A surface that mixes arginines and glutamates with exposed hydrophobic side chains poses an awkward problem: a binder must cover the oily patches without stripping water from charges that it cannot pair. The C2 domain of Dictyostelium discoideum Copine-F presents such a surface, mostly on strands and loops, and the binder here is an antibody Fv.

Target sequence: ITGKIEITAEEIYETGHNIILQLKGTKLDKKDLFSSDPYFKIYKSSPSGNSIVFESSVIKNNINPIFDPIVIRLQELNGGCMFRELTFEFWDHNDIVDDELIGSFRTNTDEILSGIIKEFPIIN

Starting design: VH: QVQLVQSGAEVKKPGASVKVSCKASGYTFTRGYIHWVRQAPGQGLEWMGYILPQDGDSKYNEKFKGKATMTSDTSASTAYMELSSLRSDDTAVYYCARFTYSGEGFDAYWGQGTTVTVSS VL: DIVMTQSPSTLSASVGDRVTITCKASQSVLHYLAWYQQKPGKAPKLLISDASRLQSGVPSRFSGSGSGTEFTLTISSLQPDDFATYFCQQSFPFPYTFGQGTKLEIK

Structure prediction before any mutation:
């Protein structure tokens, strides 16, 4: 059993071609832990490897976070290709020891905007 | 139904080149990656790399850099993999594959394979 | 590169047997693991993705389990059609890598 992420997405054109994303997490904990300080990273796939395109703020002590909406240029998110693979990683922040990966999933901008799949399971 | 249909078997001499084609149908060709995988006789599978037809980006397994060249023709819904300076140890079956990720997870569709034989 | 090691390399079994094949990764691949069946002269057929997700049209006697570095494919009651070679594949970091295969033979 793992948590899940709900993504709401909308294209915005007023200041260029952008996307607004809002992520909500459910049960973002690691294996019988009752707390975490979650944050997430978005990577786009590229020939040189995965490139980070966004890193969120940490939400303290909340396994059901509602992350702040983000606005990102589509050129920065996917290099202009709606089907470029994106990886979303969800991490538990720790002040003293290394952060731990809660889980991840892979998708693309077209799938996110379609609204057909809004919830993404986190498997670790 | 997603289908990947590959060009037929090739027999080549050392030093020649070969270009294998992979024609896609049953989905929009630009909506994902085409991967190439080789299988030498009696051996396991080796990932060679991918191409993303929408923008032509490609990534190669380091083992095959300089040996393989991956291209695509979106008007023909066809991916290509060219092998240069063929040697006898390039003898293998070469598969194209569509590996995809979505919120539902990983899926894979394979071509039937193209046998390339390099002999003197 | 992540090395995927399968055991056993060859397995002899009878129709009706329960068989188990394992796949070990040299470092964690999380849940990004697939199992394939391959018969001579044919392309691999995807059986299980994401460690445990059974593909449409694959008999329920096939199951997958595991995460991180150790994964298991189980066939609960072997049928004649199941004699083939089985491969695991990780799809976490590039290069994608495959196990060396397990040949399942009739006893």
């Amino acid at each position: 059993i793992t948590g899940k992420i709900e993504i709401t997405a909308e294209e915005i054109y007023e200041t260029g071609h952008n996307i607004i994303l809002q992520l909500k997490g459910t049960k973002l904990d690691k294996k019988d832990l009752f707390s975490s300080d979650p944050y997430f990273k978005i990577y786009k796939s590229s020939p040189s490897g995965n490139s980070i395109v966004f890193e969120s703020s940490v939400i303290k002590n909340n396994i059901n976070p509602i992350f702040d909406p983000i606005v990102i240029r589509l050129q920065e998110l996917n290099g202009g290709c709606m089907f470029r693979e994106l990886t979303f990683e969800f991490w538990d922040h720790n002040d003293i020891v290394d952060d731990e990966l809660i889980g991840s999933f892979r998708t693309n901008t077209d799938e996110i905007l379609s609204g057909i799949i809004k919830e993404f399971p986190i498997i670790n | 139904q997603v289908q990947l249909v590959q060009s037929g078997a090739e027999v080549k001499k050392p030093g020649a080149s070969v270009k294998v084609s992979c024609k896609a149908s049953g989905y929009t060709f630009t909506r994902g990656y085409i991967h190439w995988v080789r299988q030498a006789p009696g051996q396991g599978l080796e990932w060679m790399g991918y191409i993303l037809p929408q923008d032509g980006d490609s990534k190669y397994n380091e083992k095959f850099k300089g040996k393989a060249t991956m291209t695509s023709d979106t008007s023909a819904s066809t991916a290509y993999m060219e092998l240069s300076s063929l040697r006898s140890d390039d003898t293998a079956v070469y598969y194209c594959a569509r590996f995809t990720y979505s919120g539902e997870g990983f899926d894979a569709y394979w071509g039937q394979g193209t046998t390339v034989t390099v002999s003197s | 590169d992540i090395v995927m090691t399968q055991s056993p390399s060859t397995l002899s079994a009878s129709v009706g047997d329960r068989v188990t094949i394992t796949c070990k990764a040299s470092q964690s691949v999380l849940h990004y693991l697939a199992w394939y069946q391959q018969k001579p002269g044919k392309a691999p057929k995807l059986l299980i993705s994401d460690a445990s997700r059974l593909q449409s049209g694959v008999p329920s006697r096939f199951s997958g389990s595991g995460s991180g570095t150790e994964f298991t494919l189980t066939i609960s009651s072997l049928q004649p059609d199941d004699f083939a070679t089985y491969f695991c594949q990780q799809s976490f970091p590039f290069p994608y890598t495959f196990g060396q295969g397990t040949k399942l033979e009739i006893k």

Every structure and binding outcome here is computed, and nothing is measured. HC and LC mark the binder's heavy and light chains, and residues without a prefix are the target's. Numbering runs sequentially along each chain. The starting design, which has no reliably predicted position on the target, is the first running best.

What is the verdict on HC S102R? Unfavourable, with weaker predicted binding. This CDR-H3 substitution trades a small hydroxyl side chain for a long, positive one. Neither design docks convincingly, so no contacts explain the difference, and the start remains the running best.

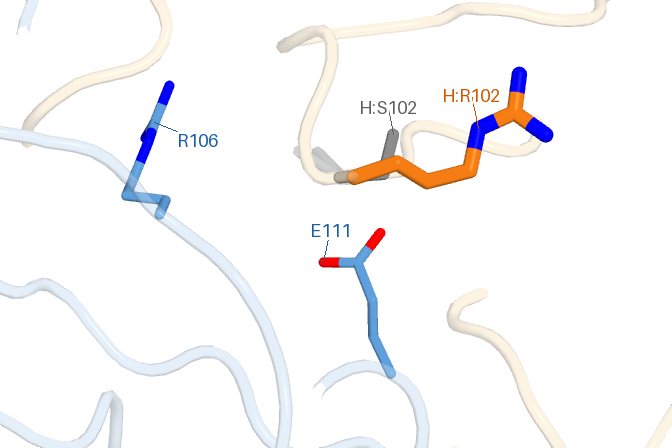
HC S102R is shown with target R106 and E111, with the old side chain in gray, the new one in orange and target residues in blue. Dashes in these pictures mark polar contacts in a single prediction; the discussion ignores those that don't recur across predictions.

Before HC D57E goes on an order sheet, is it expected to hurt binding? No, predicted binding improves greatly. The Fv now takes a definite position, with HC E57 in CDR-H2 resting against P47 and forming a salt bridge to R84. The extra methylene keeps the negative charge and may help it reach the arginine in this background, though there are no trustworthy earlier contacts to compare. This becomes the running best.

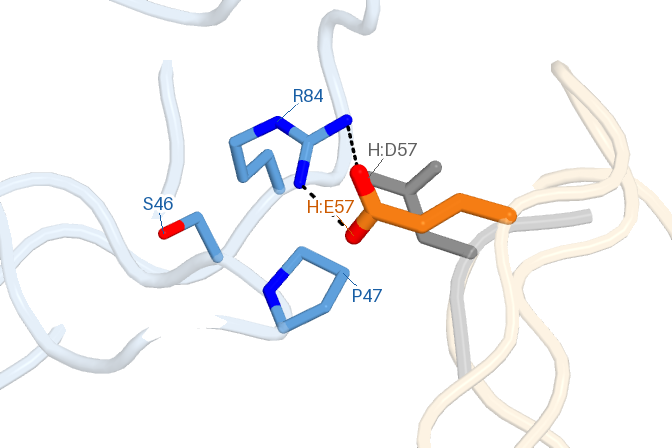
HC D57E is shown with target S46, P47 and R84.

Does the Fv bind better with LC Y32H? No, it is predicted to bind far worse. In CDR-L1, the tyrosine hydrogen-bonds to S104 and lies against R106. With histidine, the complex loses its defined arrangement. The shorter side chain probably cannot serve both partners.

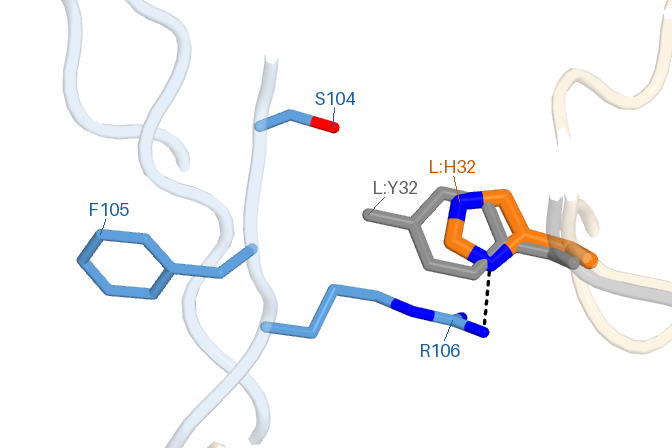
LC Y32H is shown with target S104, F105 and R106.

Would HC Y33W hurt the binder's grip? Yes, it would sharply weaken predicted binding. This CDR-H1 tyrosine sits against E85 and hydrogen-bonds to its backbone, whereas the tryptophan variant cannot be placed reliably. Tryptophan is aromatic too, but its bulkier ring lacks the hydroxyl and may not fit.

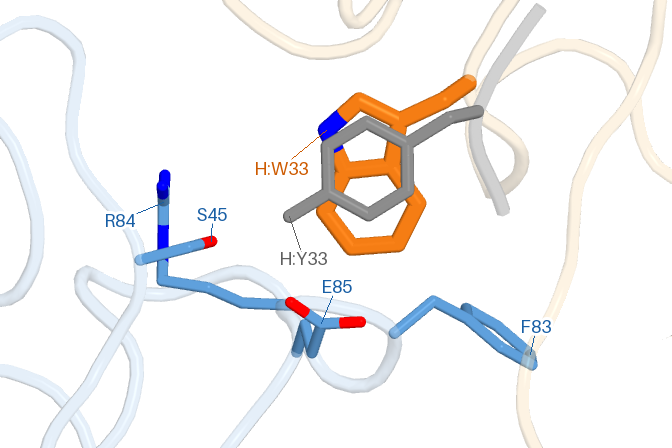
HC Y33W is shown with target S45, F83, R84 and E85.

What is the verdict on HC Y33L? Strongly unfavourable, with much weaker modelled binding. Again no dependable complex emerges. Leucine's side chain cannot hydrogen-bond to the E85 backbone. Since larger and smaller replacements both fail, the likely requirement is a hydroxyl held at tyrosine's reach.

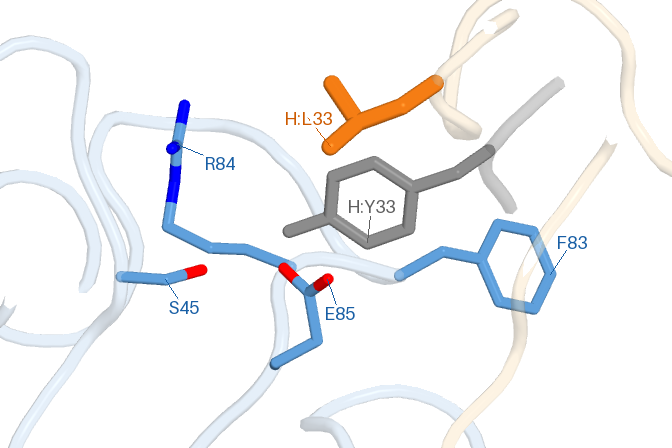
HC Y33L is shown with target S45, F83, R84 and E85.

Before ordering HC T30W/D55F with LC L30I, should we expect binding to suffer? Yes, severely in the prediction. In the running best, HC T30 only grazes F83, HC D55 forms a salt bridge with R84, and LC L30 leans on L101. The variant's placement is uncertain. Losing the CDR-H2 charge pair is a plausible cause, but the added bulk in CDR-H1 and altered branching in CDR-L1 could also contribute.

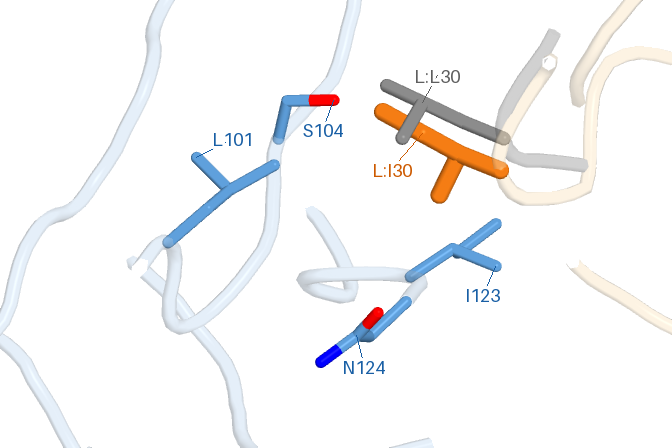
LC L30I is shown with target L101, S104, I123 and N124.

Does HC Q54L improve binding? No, computed binding is far worse. The CDR-H2 glutamine nestles against C81 and F83 and hydrogen-bonds to the M82 backbone, while the leucine variant finds no settled position. Hydrophobic neighbours make leucine look suitable, but the loop's exposed backbone probably favours an amide partner.

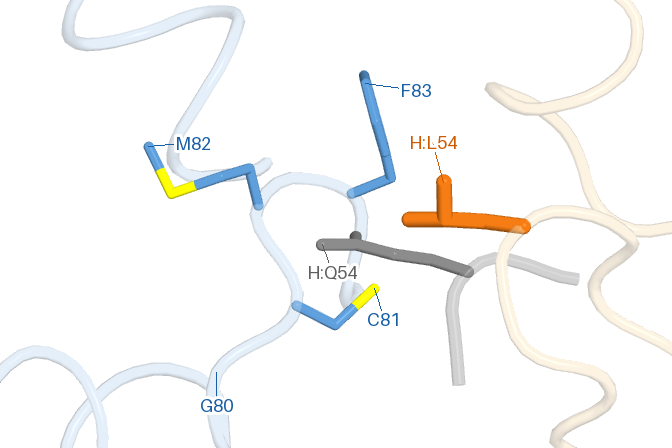
HC Q54L is shown with target G80, C81, M82 and F83.

Would HC Y101H loosen the binder's hold? No, it is predicted to strengthen it. In CDR-H3, histidine keeps tyrosine's packing against E85 and R106 and adds a hydrogen bond to R106. That arginine also gains a hydrogen bond to the LC F92 backbone and loses one to LC S91. A compact ring that can donate or accept hydrogen bonds may suit these oppositely charged neighbours. The substitution joins HC D57E in the running best.

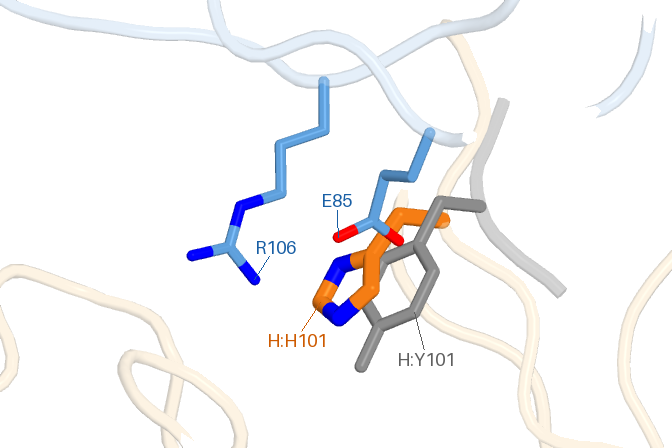
HC Y101H is shown with target E85 and R106.

How does LC Y32V fare? Unfavourably, with weaker predicted binding. The tyrosine's hydrogen bond to S104 and packing against R106 disappear, and valine makes no persistent contact with the target. As with histidine here, insufficient reach is a likely explanation.

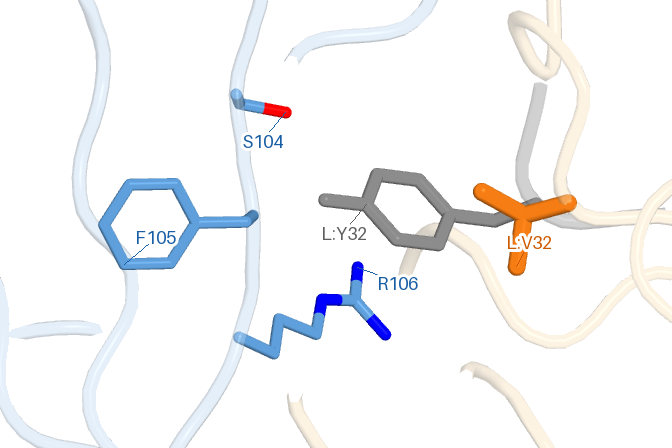
LC Y32V is shown with target S104, F105 and R106.

Before HC G103A is ordered, is there a binding cost to expect? No, it helps in the model. This CDR-H3 residue keeps its backbone hydrogen bond to E111, and the new methyl group meets F120. That hydrophobic contact, perhaps with a less flexible loop, appears to outweigh the loss of the hydrogen bond between HC H101 and R106. Alanine is carried forward.

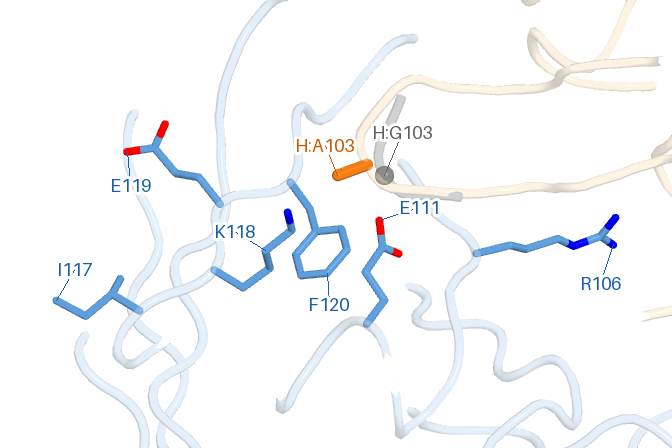
HC G103A is shown with target R106, E111, I117, K118, E119 and F120.

Does the Fv bind better with HC R31I and LC Y32N/S91Y? No, the prediction is far worse. Beforehand, HC R31 in CDR-H1 lies against F83 and pairs with the charge of D110, LC Y32 engages S104 and R106, and the backbone of LC S91 in CDR-L3 hydrogen-bonds to R106. Afterwards there is no credible docking. Earlier steps make the loss of LC Y32 a suspect, but this step cannot separate the effects.

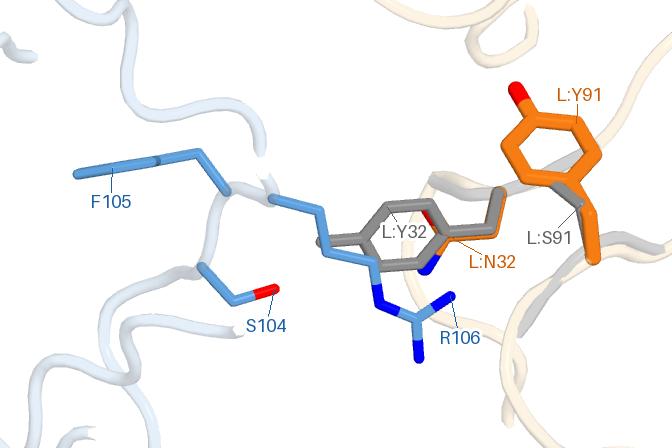
LC Y32N/S91Y is shown with target S104, F105 and R106, with the variant laid onto the earlier design's pose.

Would HC Y50S hurt the grip? Yes, predicted binding would fall steeply. The CDR-H2 tyrosine only brushes S45, S46 and P47. Serine keeps no lasting contact, and HC Q54 loses its packing against F83. These modest changes do not explain so large a drop, though the ring may support the surrounding binder loops.

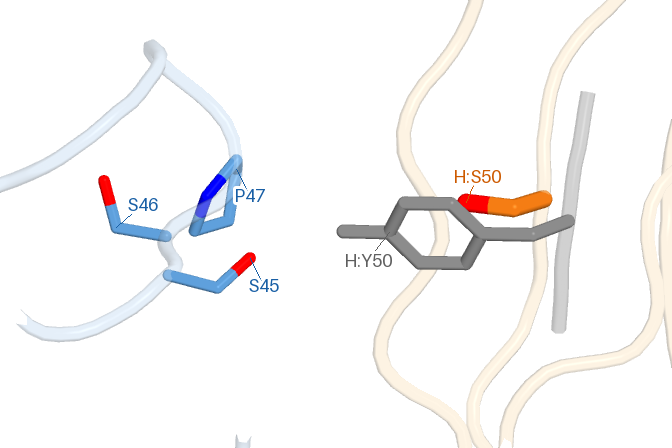
HC Y50S is shown with target S45, S46 and P47.

What is the verdict on HC R31K/E57D/S102Y? Favourable: predicted binding improves. HC K31 stays against F83 but lacks arginine's salt bridge to D110. HC D57 retains glutamate's contact with P47 and salt bridge to R84. HC Y102 presses against E111, where serine only skims R106 and E111. Elsewhere, HC A103 gains a backbone-to-backbone hydrogen bond with R106, and HC Q54 no longer rests on F83.

No single substitution can take the credit, and all are carried forward. Restoring the starting aspartate shows that glutamate's extra length is not needed to reach R84 in this background.

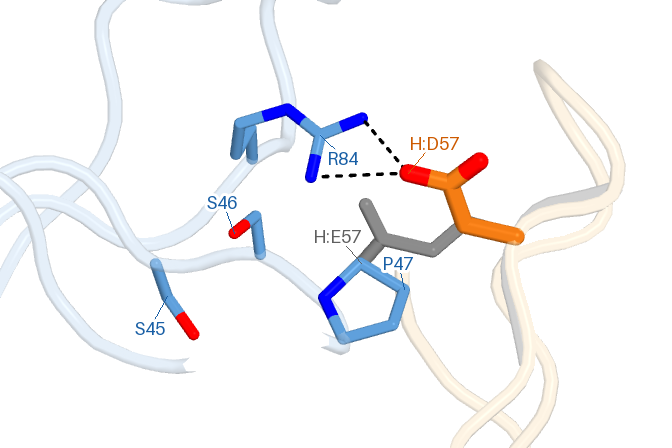
HC E57D is shown with target S45, S46, P47 and R84.

Before HC T30G/Y50D/E104L goes on the order sheet, does it hurt? Yes, modelled binding suffers. HC G30 grazes F83 as threonine does, and HC D50 loses tyrosine's light touch on S45, S46 and P47. In CDR-H3, HC L104 settles against I117 and P121, where glutamate scarcely reaches P121. HC D55 gains contact with C81, while HC K59 trades its hydrogen bond to the P47 backbone for one to S45 and contact with S46. Given the serine result, removing HC Y50 may outweigh these gains, but that is not isolated here. The running best stands.

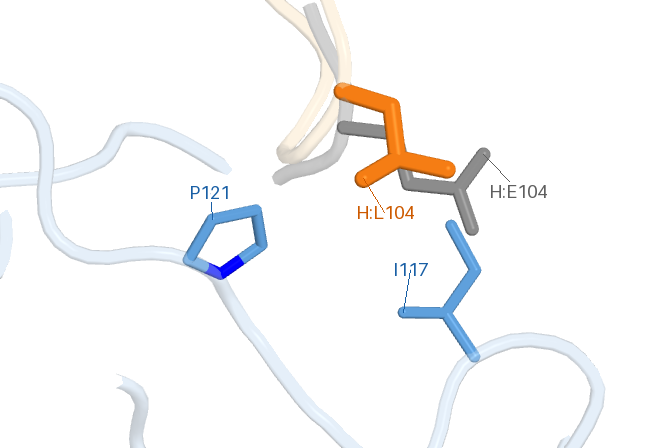
HC E104L is shown with target I117 and P121.

The best design overall is the start with HC R31K/Y101H/S102Y/G103A and an unchanged light chain. Its interface is confidently modelled, and its predicted binding is far better than the start's.

Final design: VH: QVQLVQSGAEVKKPGASVKVSCKASGYTFTKGYIHWVRQAPGQGLEWMGYILPQDGDSKYNEKFKGKATMTSDTSASTAYMELSSLRSDDTAVYYCARFTHYAEGFDAYWGQGTTVTVSS VL: DIVMTQSPSTLSASVGDRVTITCKASQSVLHYLAWYQQKPGKAPKLLISDASRLQSGVPSRFSGSGSGTEFTLTISSLQPDDFATYFCQQSFPFPYTFGQGTKLEIK

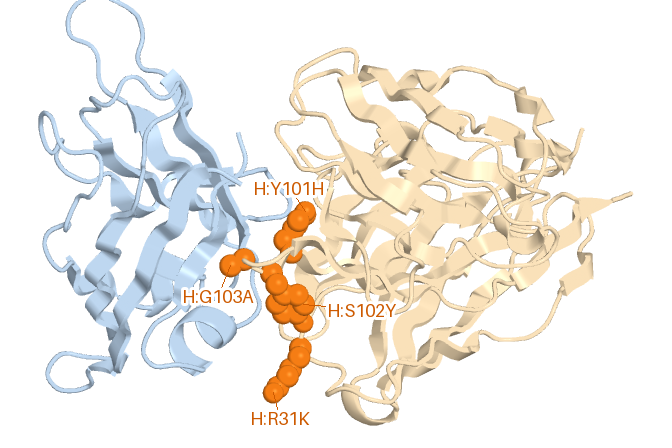
The whole final complex is shown with the target in pale blue, the binder in pale orange and side chains that differ from the start as orange spheres.

The predictions favour a binder organised around the target's R84 and R106. R84 takes acidic side chains at HC 55 and HC 57, with either aspartate or glutamate workable at the latter, depending on context. Nearby, HC L52 and HC Q54 cover C81, HC K31 covers F83, and HC K59 holds P47. R106 is met by histidine at HC 101, tyrosine at LC 32, and the backbones of HC A103, LC S91 and LC F92. Tyrosines at HC 33 and LC 32 combine packing with hydrogen bonds to the E85 backbone and S104, respectively. Alanine at HC 103 suits F105 and F120, and tyrosine at HC 102 fits against E111, although its separate benefit is untested.

The predictions argue against replacing HC Y33 or LC Y32, even with other aromatics, against exchanging the amide of HC Q54 for leucine, and against shrinking HC Y50, however little of the target it appears to touch.